# Tuning a minibinder against Na(+)-translocating NADH-quinone reductase subunit F

Target sequence: MAKVKIINDGGTLEIPDGSRLLDYTKETGMLYGCESGQCGTCICKVIKGKENLNSRSASEELILAKRSAQTNERLACQIWIKKGEVEIEY

Starting binder, 92 residues: HHHRNYSRRERRFVLRIARRLFRKYKARGYRDFRRLFEDFMDELIREFRRDRYLLRQLRRFIRNMRRKLRKQPLSIDEVGMFVDRNMQYIVN

Computed backbone of the complex, before any changes:
């Protein structure tokens, strides 16, 4: 089980390893747009545990650059949590 | 079983009203997406003021949307996309 802390609400989720963040956070009120990594509106900050996430694709990197994203930011809809603990601020 | 469950028909009705109201406020020619969002949300709260469960879910959506708008500028069309994509979960 992976553990995901959502700093905005102080909640913690326990989800299966390899789970997509989107599938468990729509119920927590996290906002998503296109869900395909194309619109760039789901940017969140990875506060801790970025090594526990899937790698960014080249297309995600391009969208993040268009949005002037910081180095600790990702498209939330493109995050899978491999294992361990992650802290996310949205 | 004392669930508060919206039927599929009720969800479509809520979303149809939200879309009509958003188009109304978009048509006013807002220059600032934040002002459009606030005016639109105020009208939406007024429309559903008698449904306490829906209002609680709307206030959660509004709080989260305000946080996003503070952190990431969105176009007026992107605000509309968030309405279309996220309002359907408010009544779940």

The target was Na(+)-translocating NADH-quinone reductase subunit F from Candidatus Micrarchaeota, or possibly one domain of it. The site lay mostly on loops, around target Lys26 to Glu35 and Cys39 to Cys42. The binder faced it with helices 3 and 4 and their connecting loop.

All structures and binding outcomes here were predicted by computer, not measured. Each step made substitutions in the template, meaning the best binder so far.

## Step 1

Arginine in place of both Lys71 and Phe82, with leucine in place of Arg85, greatly weakened the predicted association. In the template, Lys71 bonded to target Glu89 and the Tyr90 backbone, Phe82 rested on target Leu31, Tyr32 and Thr41, and Arg85 touched target Gly33. The variant could not be placed reliably and was dropped. Burying a charge at binder position 82 may have been costly, but that substitution was not tested alone.

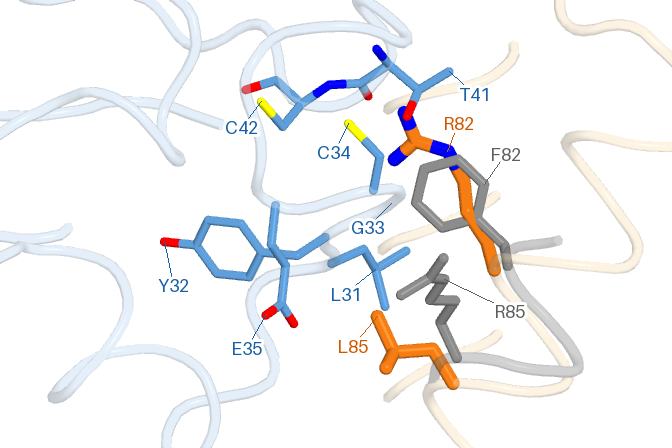
Arginine in place of Phe82 and leucine in place of Arg85, overlaid on the template pose near target Leu31, Gly33 and Thr41, with old side chains gray, new ones orange and target residues blue. Throughout, dashed lines are the polar contacts of just the one model drawn; a bond that most other predictions lack is treated as absent in the text.

## Step 2

For histidine in place of Gln72, aspartate in place of Glu78 and glutamate in place of Asn86, predicted affinity fell far below the template's. Gln72 and Asn86 had hydrogen-bonded to the target backbone at Gly40 and Tyr32, while Glu78 formed a salt bridge with target Arg67. The shorter aspartate might have struggled to reach that partner, though without a dependable complex the cause stayed open.

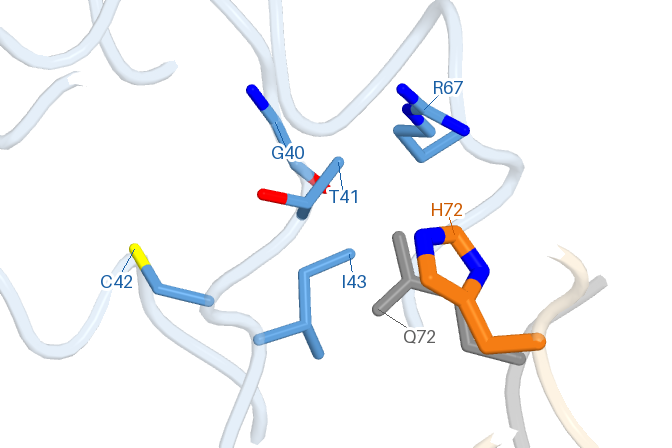
Histidine in place of Gln72, overlaid on the template pose near target Gly40, Thr41 and Arg67.

## Step 3

With leucine in place of Ile62, isoleucine in place of Phe82 and asparagine in place of Arg85, the binder's modeled hold tightened. On helix 4, Ile82 kept the packing against target Leu31 and Thr41 but gave up Tyr32. Where Arg85 had simply leaned on target Gly33, Asn85 hydrogen-bonded to that residue's backbone and to target Glu35. Binder position 62 made no steady contact either way. A short amide plausibly suited this loop, but the gain belonged to the trio, which became the template.

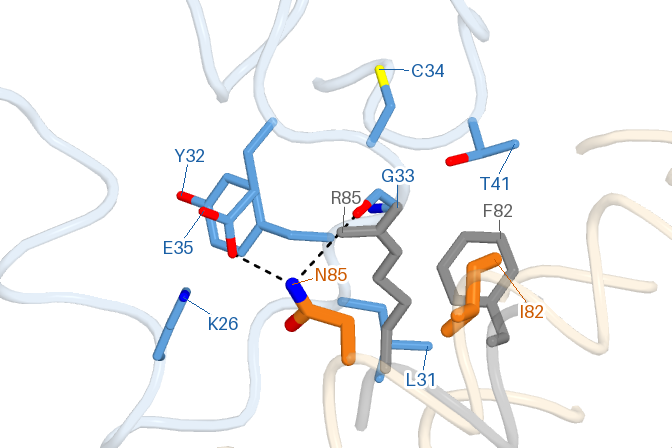
Isoleucine in place of Phe82 and asparagine in place of Arg85, near target Leu31, Gly33, Glu35 and Thr41.

## Step 4

Relative to the new template, arginine in place of each of Lys68, Gln72 and Met81 sharply weakened the computed association. Lys68 and Gln72 had bonded to the target backbone at Thr41 and Gly40, and Met81 had covered target Gly33, Cys34 and Cys39. No convincing arrangement emerged, perhaps because so much charged bulk fitted poorly against these loops.

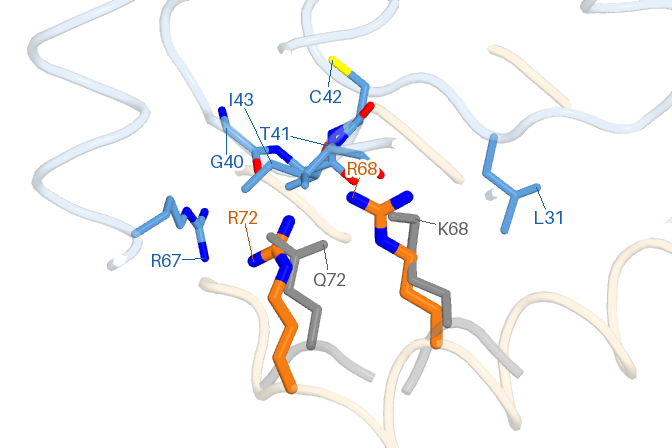
Arginine in place of Lys68 and Gln72, overlaid on the template pose near target Leu31, Gly40 and Thr41.

## Step 5

Arginine in place of Tyr89 retained about the same predicted affinity. The tyrosine, on helix 4, had lain against target Lys26 and Glu27. Arginine gained a salt bridge to target Glu35 but sat against the like-charged Lys26, so attraction and repulsion may have canceled. The template kept Tyr89.

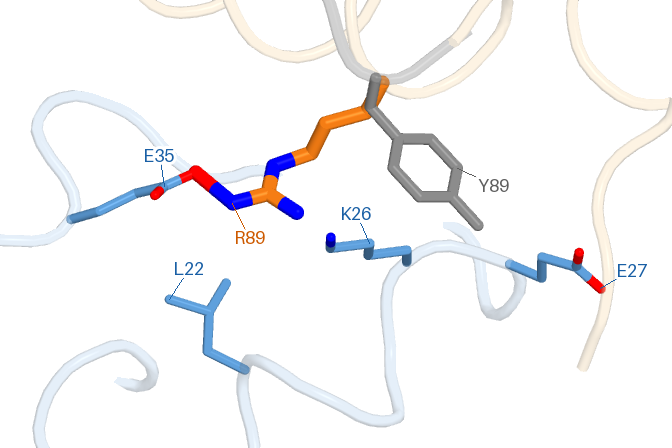
Arginine in place of Tyr89, near target Lys26, Glu27 and Glu35.

## Step 6

With leucine in place of Met81, the expected hold was essentially unchanged. Both side chains covered target Gly33, Cys34 and Cys39, suggesting that either medium-sized hydrophobic residue could serve. Met81 stayed.

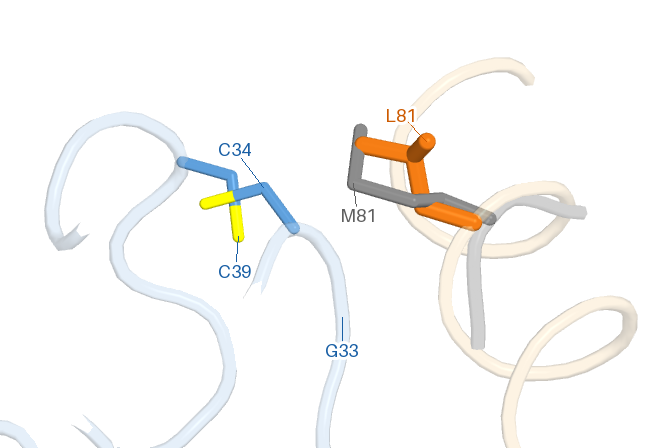
Leucine in place of Met81, near target Gly33, Cys34 and Cys39.

## Step 7

Valine in place of Leu74 greatly weakened the predicted association. Leu74 had reached from the binder's connecting loop to target Thr41, whereas the variant had no reliable placement. Valine is shorter and branches next to the backbone, so it may have fallen short or distorted the loop.

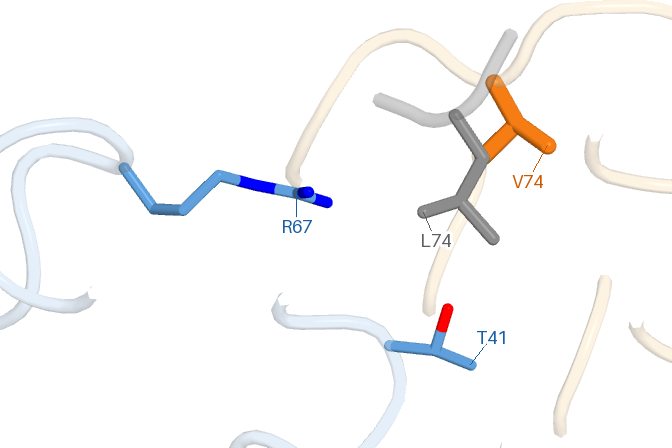
Valine in place of Leu74, near target Thr41 and Arg67.

## Step 8

Proline in place of Phe33 improved computed affinity by a wide margin. Neither residue, on binder helix 2, steadily touched the target, although binder Asn64 gained packing against target Gly29. The contacts did not explain so large a gain; proline's restricted backbone may have adjusted the fold. Pro33 joined the template.

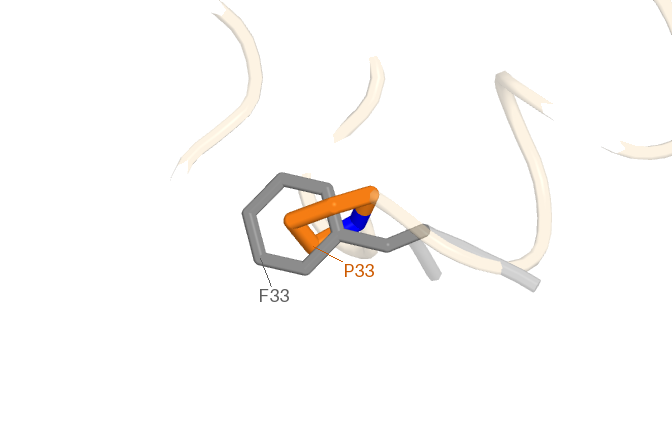
Proline in place of Phe33, with no target residue close enough to draw.

## Step 9

With isoleucine in place of Asn85, the modeled hold loosened severely. Asn85 had nestled against target Tyr32 while hydrogen-bonding to the Gly33 backbone and Glu35. Isoleucine, whose side chain cannot form such bonds, only touched Gly33, and new packing between binder Gln72 and target Ile43 did not compensate. This suggested that the polar contacts mattered.

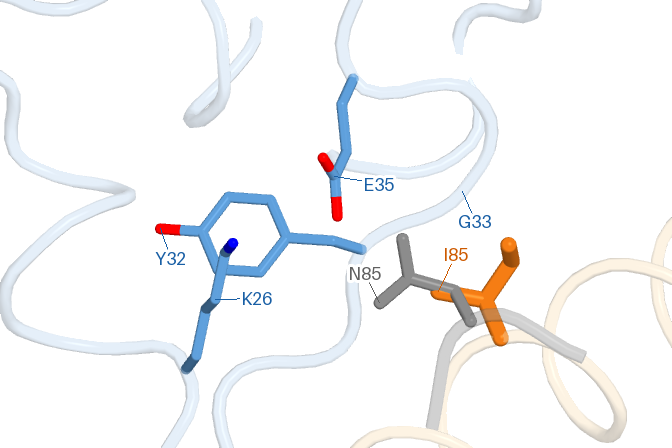
Isoleucine in place of Asn85, near target Tyr32, Gly33 and Glu35.

## Step 10

Lysine in place of Asn86 greatly strengthened the predicted association. Asn86 had only grazed target Leu31, whereas lysine hydrogen-bonded to the backbone of target Lys26. Its longer reach probably gave helix 4 a useful anchor. Binder Asn64 lost its packing on target Leu31, and binder Lys71 its salt bridge to target Glu89, but Lys86 was carried forward.

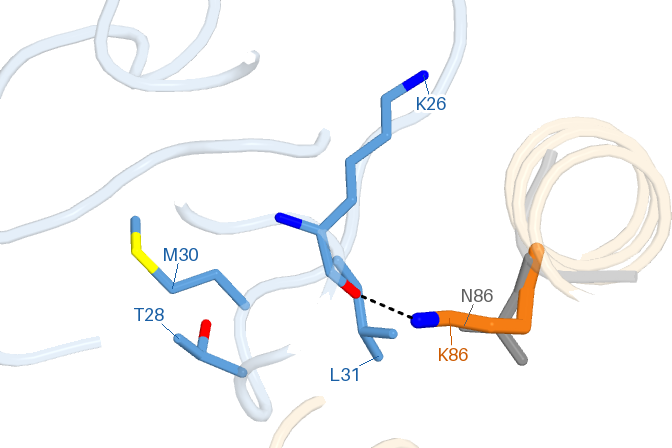
Lysine in place of Asn86, near target Lys26, Thr28 and Leu31.

## Step 11

For aspartate in place of Met65, leucine in place of Glu78 and phenylalanine in place of Asn85, expected affinity dropped steeply. Met65 had packed against target Leu31, Glu78 had paired with target Arg67, and Asn85 had bonded to target Gly33 and Glu35. No trustworthy complex remained. Each substitution reversed the polarity of a contact residue, so any could have contributed.

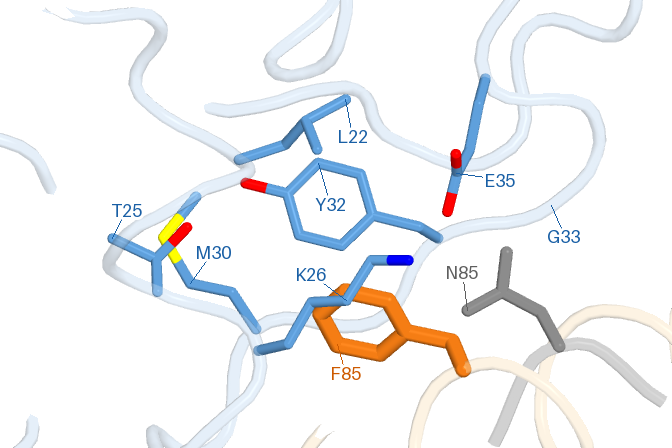
Phenylalanine in place of Asn85, overlaid on the template pose near target Tyr32, Gly33 and Glu35.

## Step 12

With asparagine in place of Arg60, leucine in place of binder Arg67 and tyrosine in place of Lys68, the predicted hold loosened drastically. Along helix 3, Arg60 had bonded to the target's Glu27 backbone and Lys68 to its Thr41 backbone, while Arg67 merely brushed target Asn8 and Tyr90. Losing those bonds was a plausible cause, but the variant's placement was too uncertain to tell.

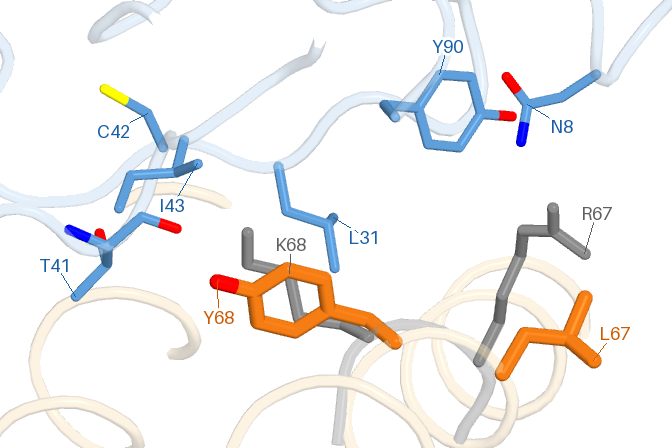
Leucine in place of binder Arg67 and tyrosine in place of Lys68, overlaid on the template pose near target Asn8, Leu31, Thr41 and Tyr90.

## Step 13

Asparagine in place of Lys68 weakened the computed association. It still touched target Leu31 but lost the bond to the Thr41 backbone, probably for lack of length. Binder Gln72 took up hydrogen bonds to that backbone and target Arg67, surrendering its own Gly40 bond and Thr41 packing. The template kept Lys68.

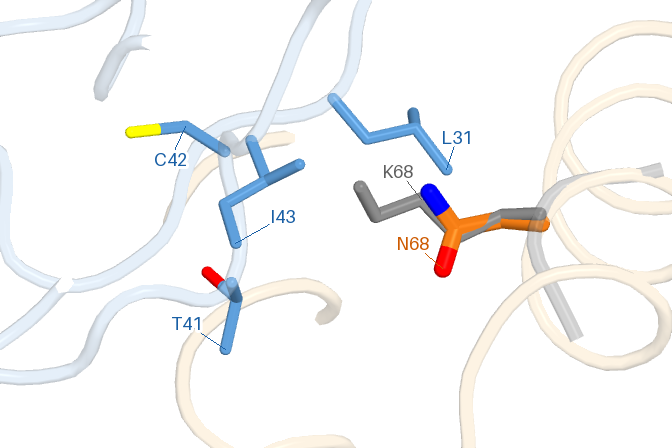
Asparagine in place of Lys68, near target Leu31 and Thr41.

## Step 14

Threonine in place of Ile17, methionine in place of Leu69 and arginine in place of Tyr89 diminished predicted affinity. Binder positions 17 and 69 had no steady target contact before or after. Position 89 stayed on target Lys26 but exchanged Glu27 for Tyr32, and binder Lys86 lost its backbone bond. Arg89 had been neutral before Pro33 and Lys86 arrived, so repulsion from Lys86 was one possibility, and a fold disturbed by the other substitutions was another.

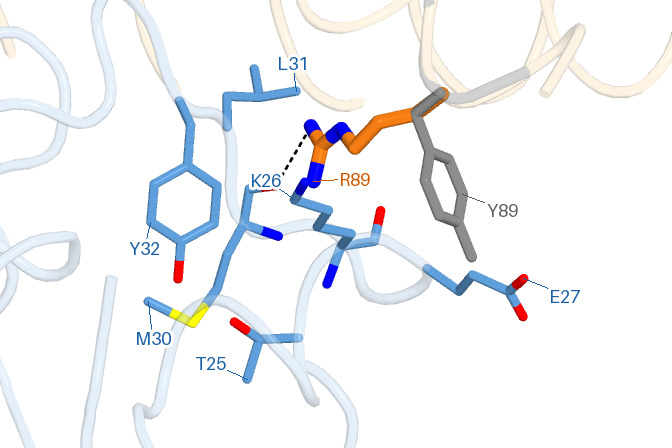
Arginine in place of Tyr89, near target Lys26, Glu27 and Tyr32.

## Step 15

With tryptophan in place of Ile82, the modeled hold became far looser. Isoleucine had fitted against target Leu31 and Thr41, but this variant found no clear seat. Since phenylalanine had been accommodated earlier, the larger indole ring probably exceeded the available room.

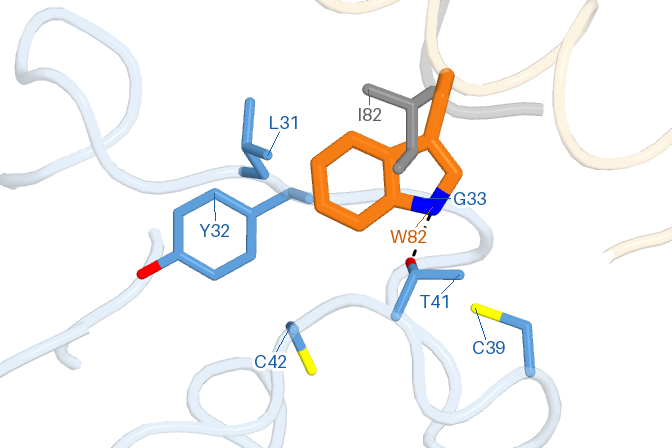
Tryptophan in place of Ile82, near target Leu31, Tyr32 and Thr41.

## Step 16

Methionine in place of binder Arg67, tyrosine in place of Leu74 and glutamine in place of Glu78 greatly weakened the predicted association. Tyr74 and Gln78 still touched target Thr41 and added bonds to the Thr41 and Cys39 backbones, respectively, while Met67 made no steady contact. However, the salt bridge to target Arg67 disappeared, as did the backbone bonds made by binder Lys68 and Gln72. The new contacts apparently could not repay those losses.

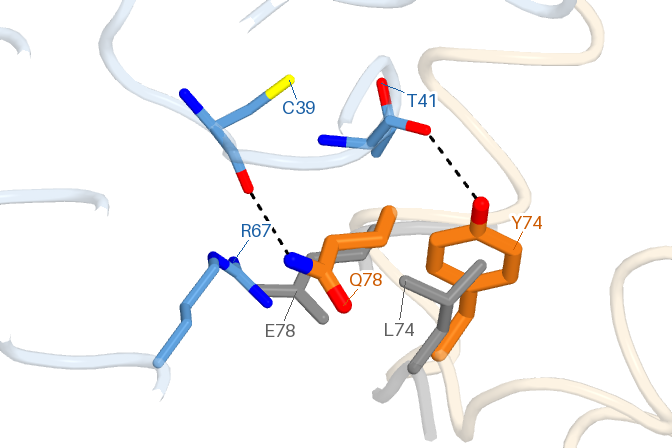
Tyrosine in place of Leu74 and glutamine in place of Glu78, near target Cys39, Thr41 and Arg67.

## What the predictions favored

The best design came from step 10, with predicted binding far better than the start's. It carried Pro33, Leu62, Ile82, Asn85 and Lys86.

Final sequence: HHHRNYSRRERRFVLRIARRLFRKYKARGYRDPRRLFEDFMDELIREFRRDRYLLRQLRRFLRNMRRKLRKQPLSIDEVGMIVDNKMQYIVN

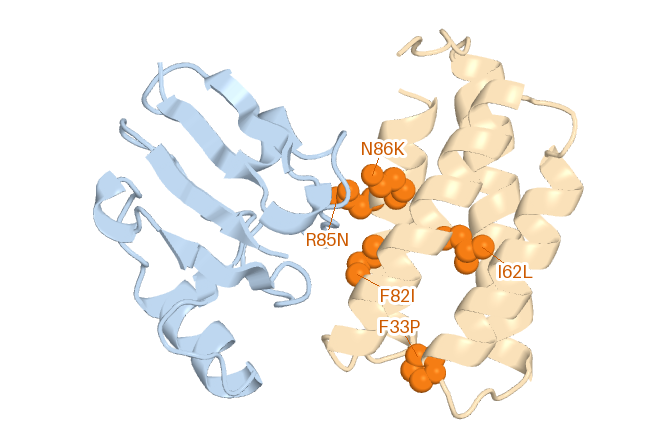
The final complex, with the target pale blue, the binder pale orange and side chains differing from the start as orange spheres.

The predictions favored a hydrophobic center, with binder Phe61, Met65, Leu74 and Ile82 covering target Leu31 and Thr41, and methionine or leucine alongside at position 81. Around it, they favored polar side chains of the right length to reach the target's loop backbone. Single substitutions supported binder Lys68, Asn85 and Lys86. Binder Arg60, Lys71 and Gln72 also bonded to backbone, and Glu78 paired with target Arg67, but these were only changed in groups. Away from the interface, Pro33 was strongly preferred to phenylalanine.

In the binder, the predictions argued against shortening Lys68 or Leu74, putting tryptophan at position 82, or making position 85 hydrophobic. More tentatively, they disfavored charged replacements in the hydrophobic center and new contacts that displaced the existing polar network.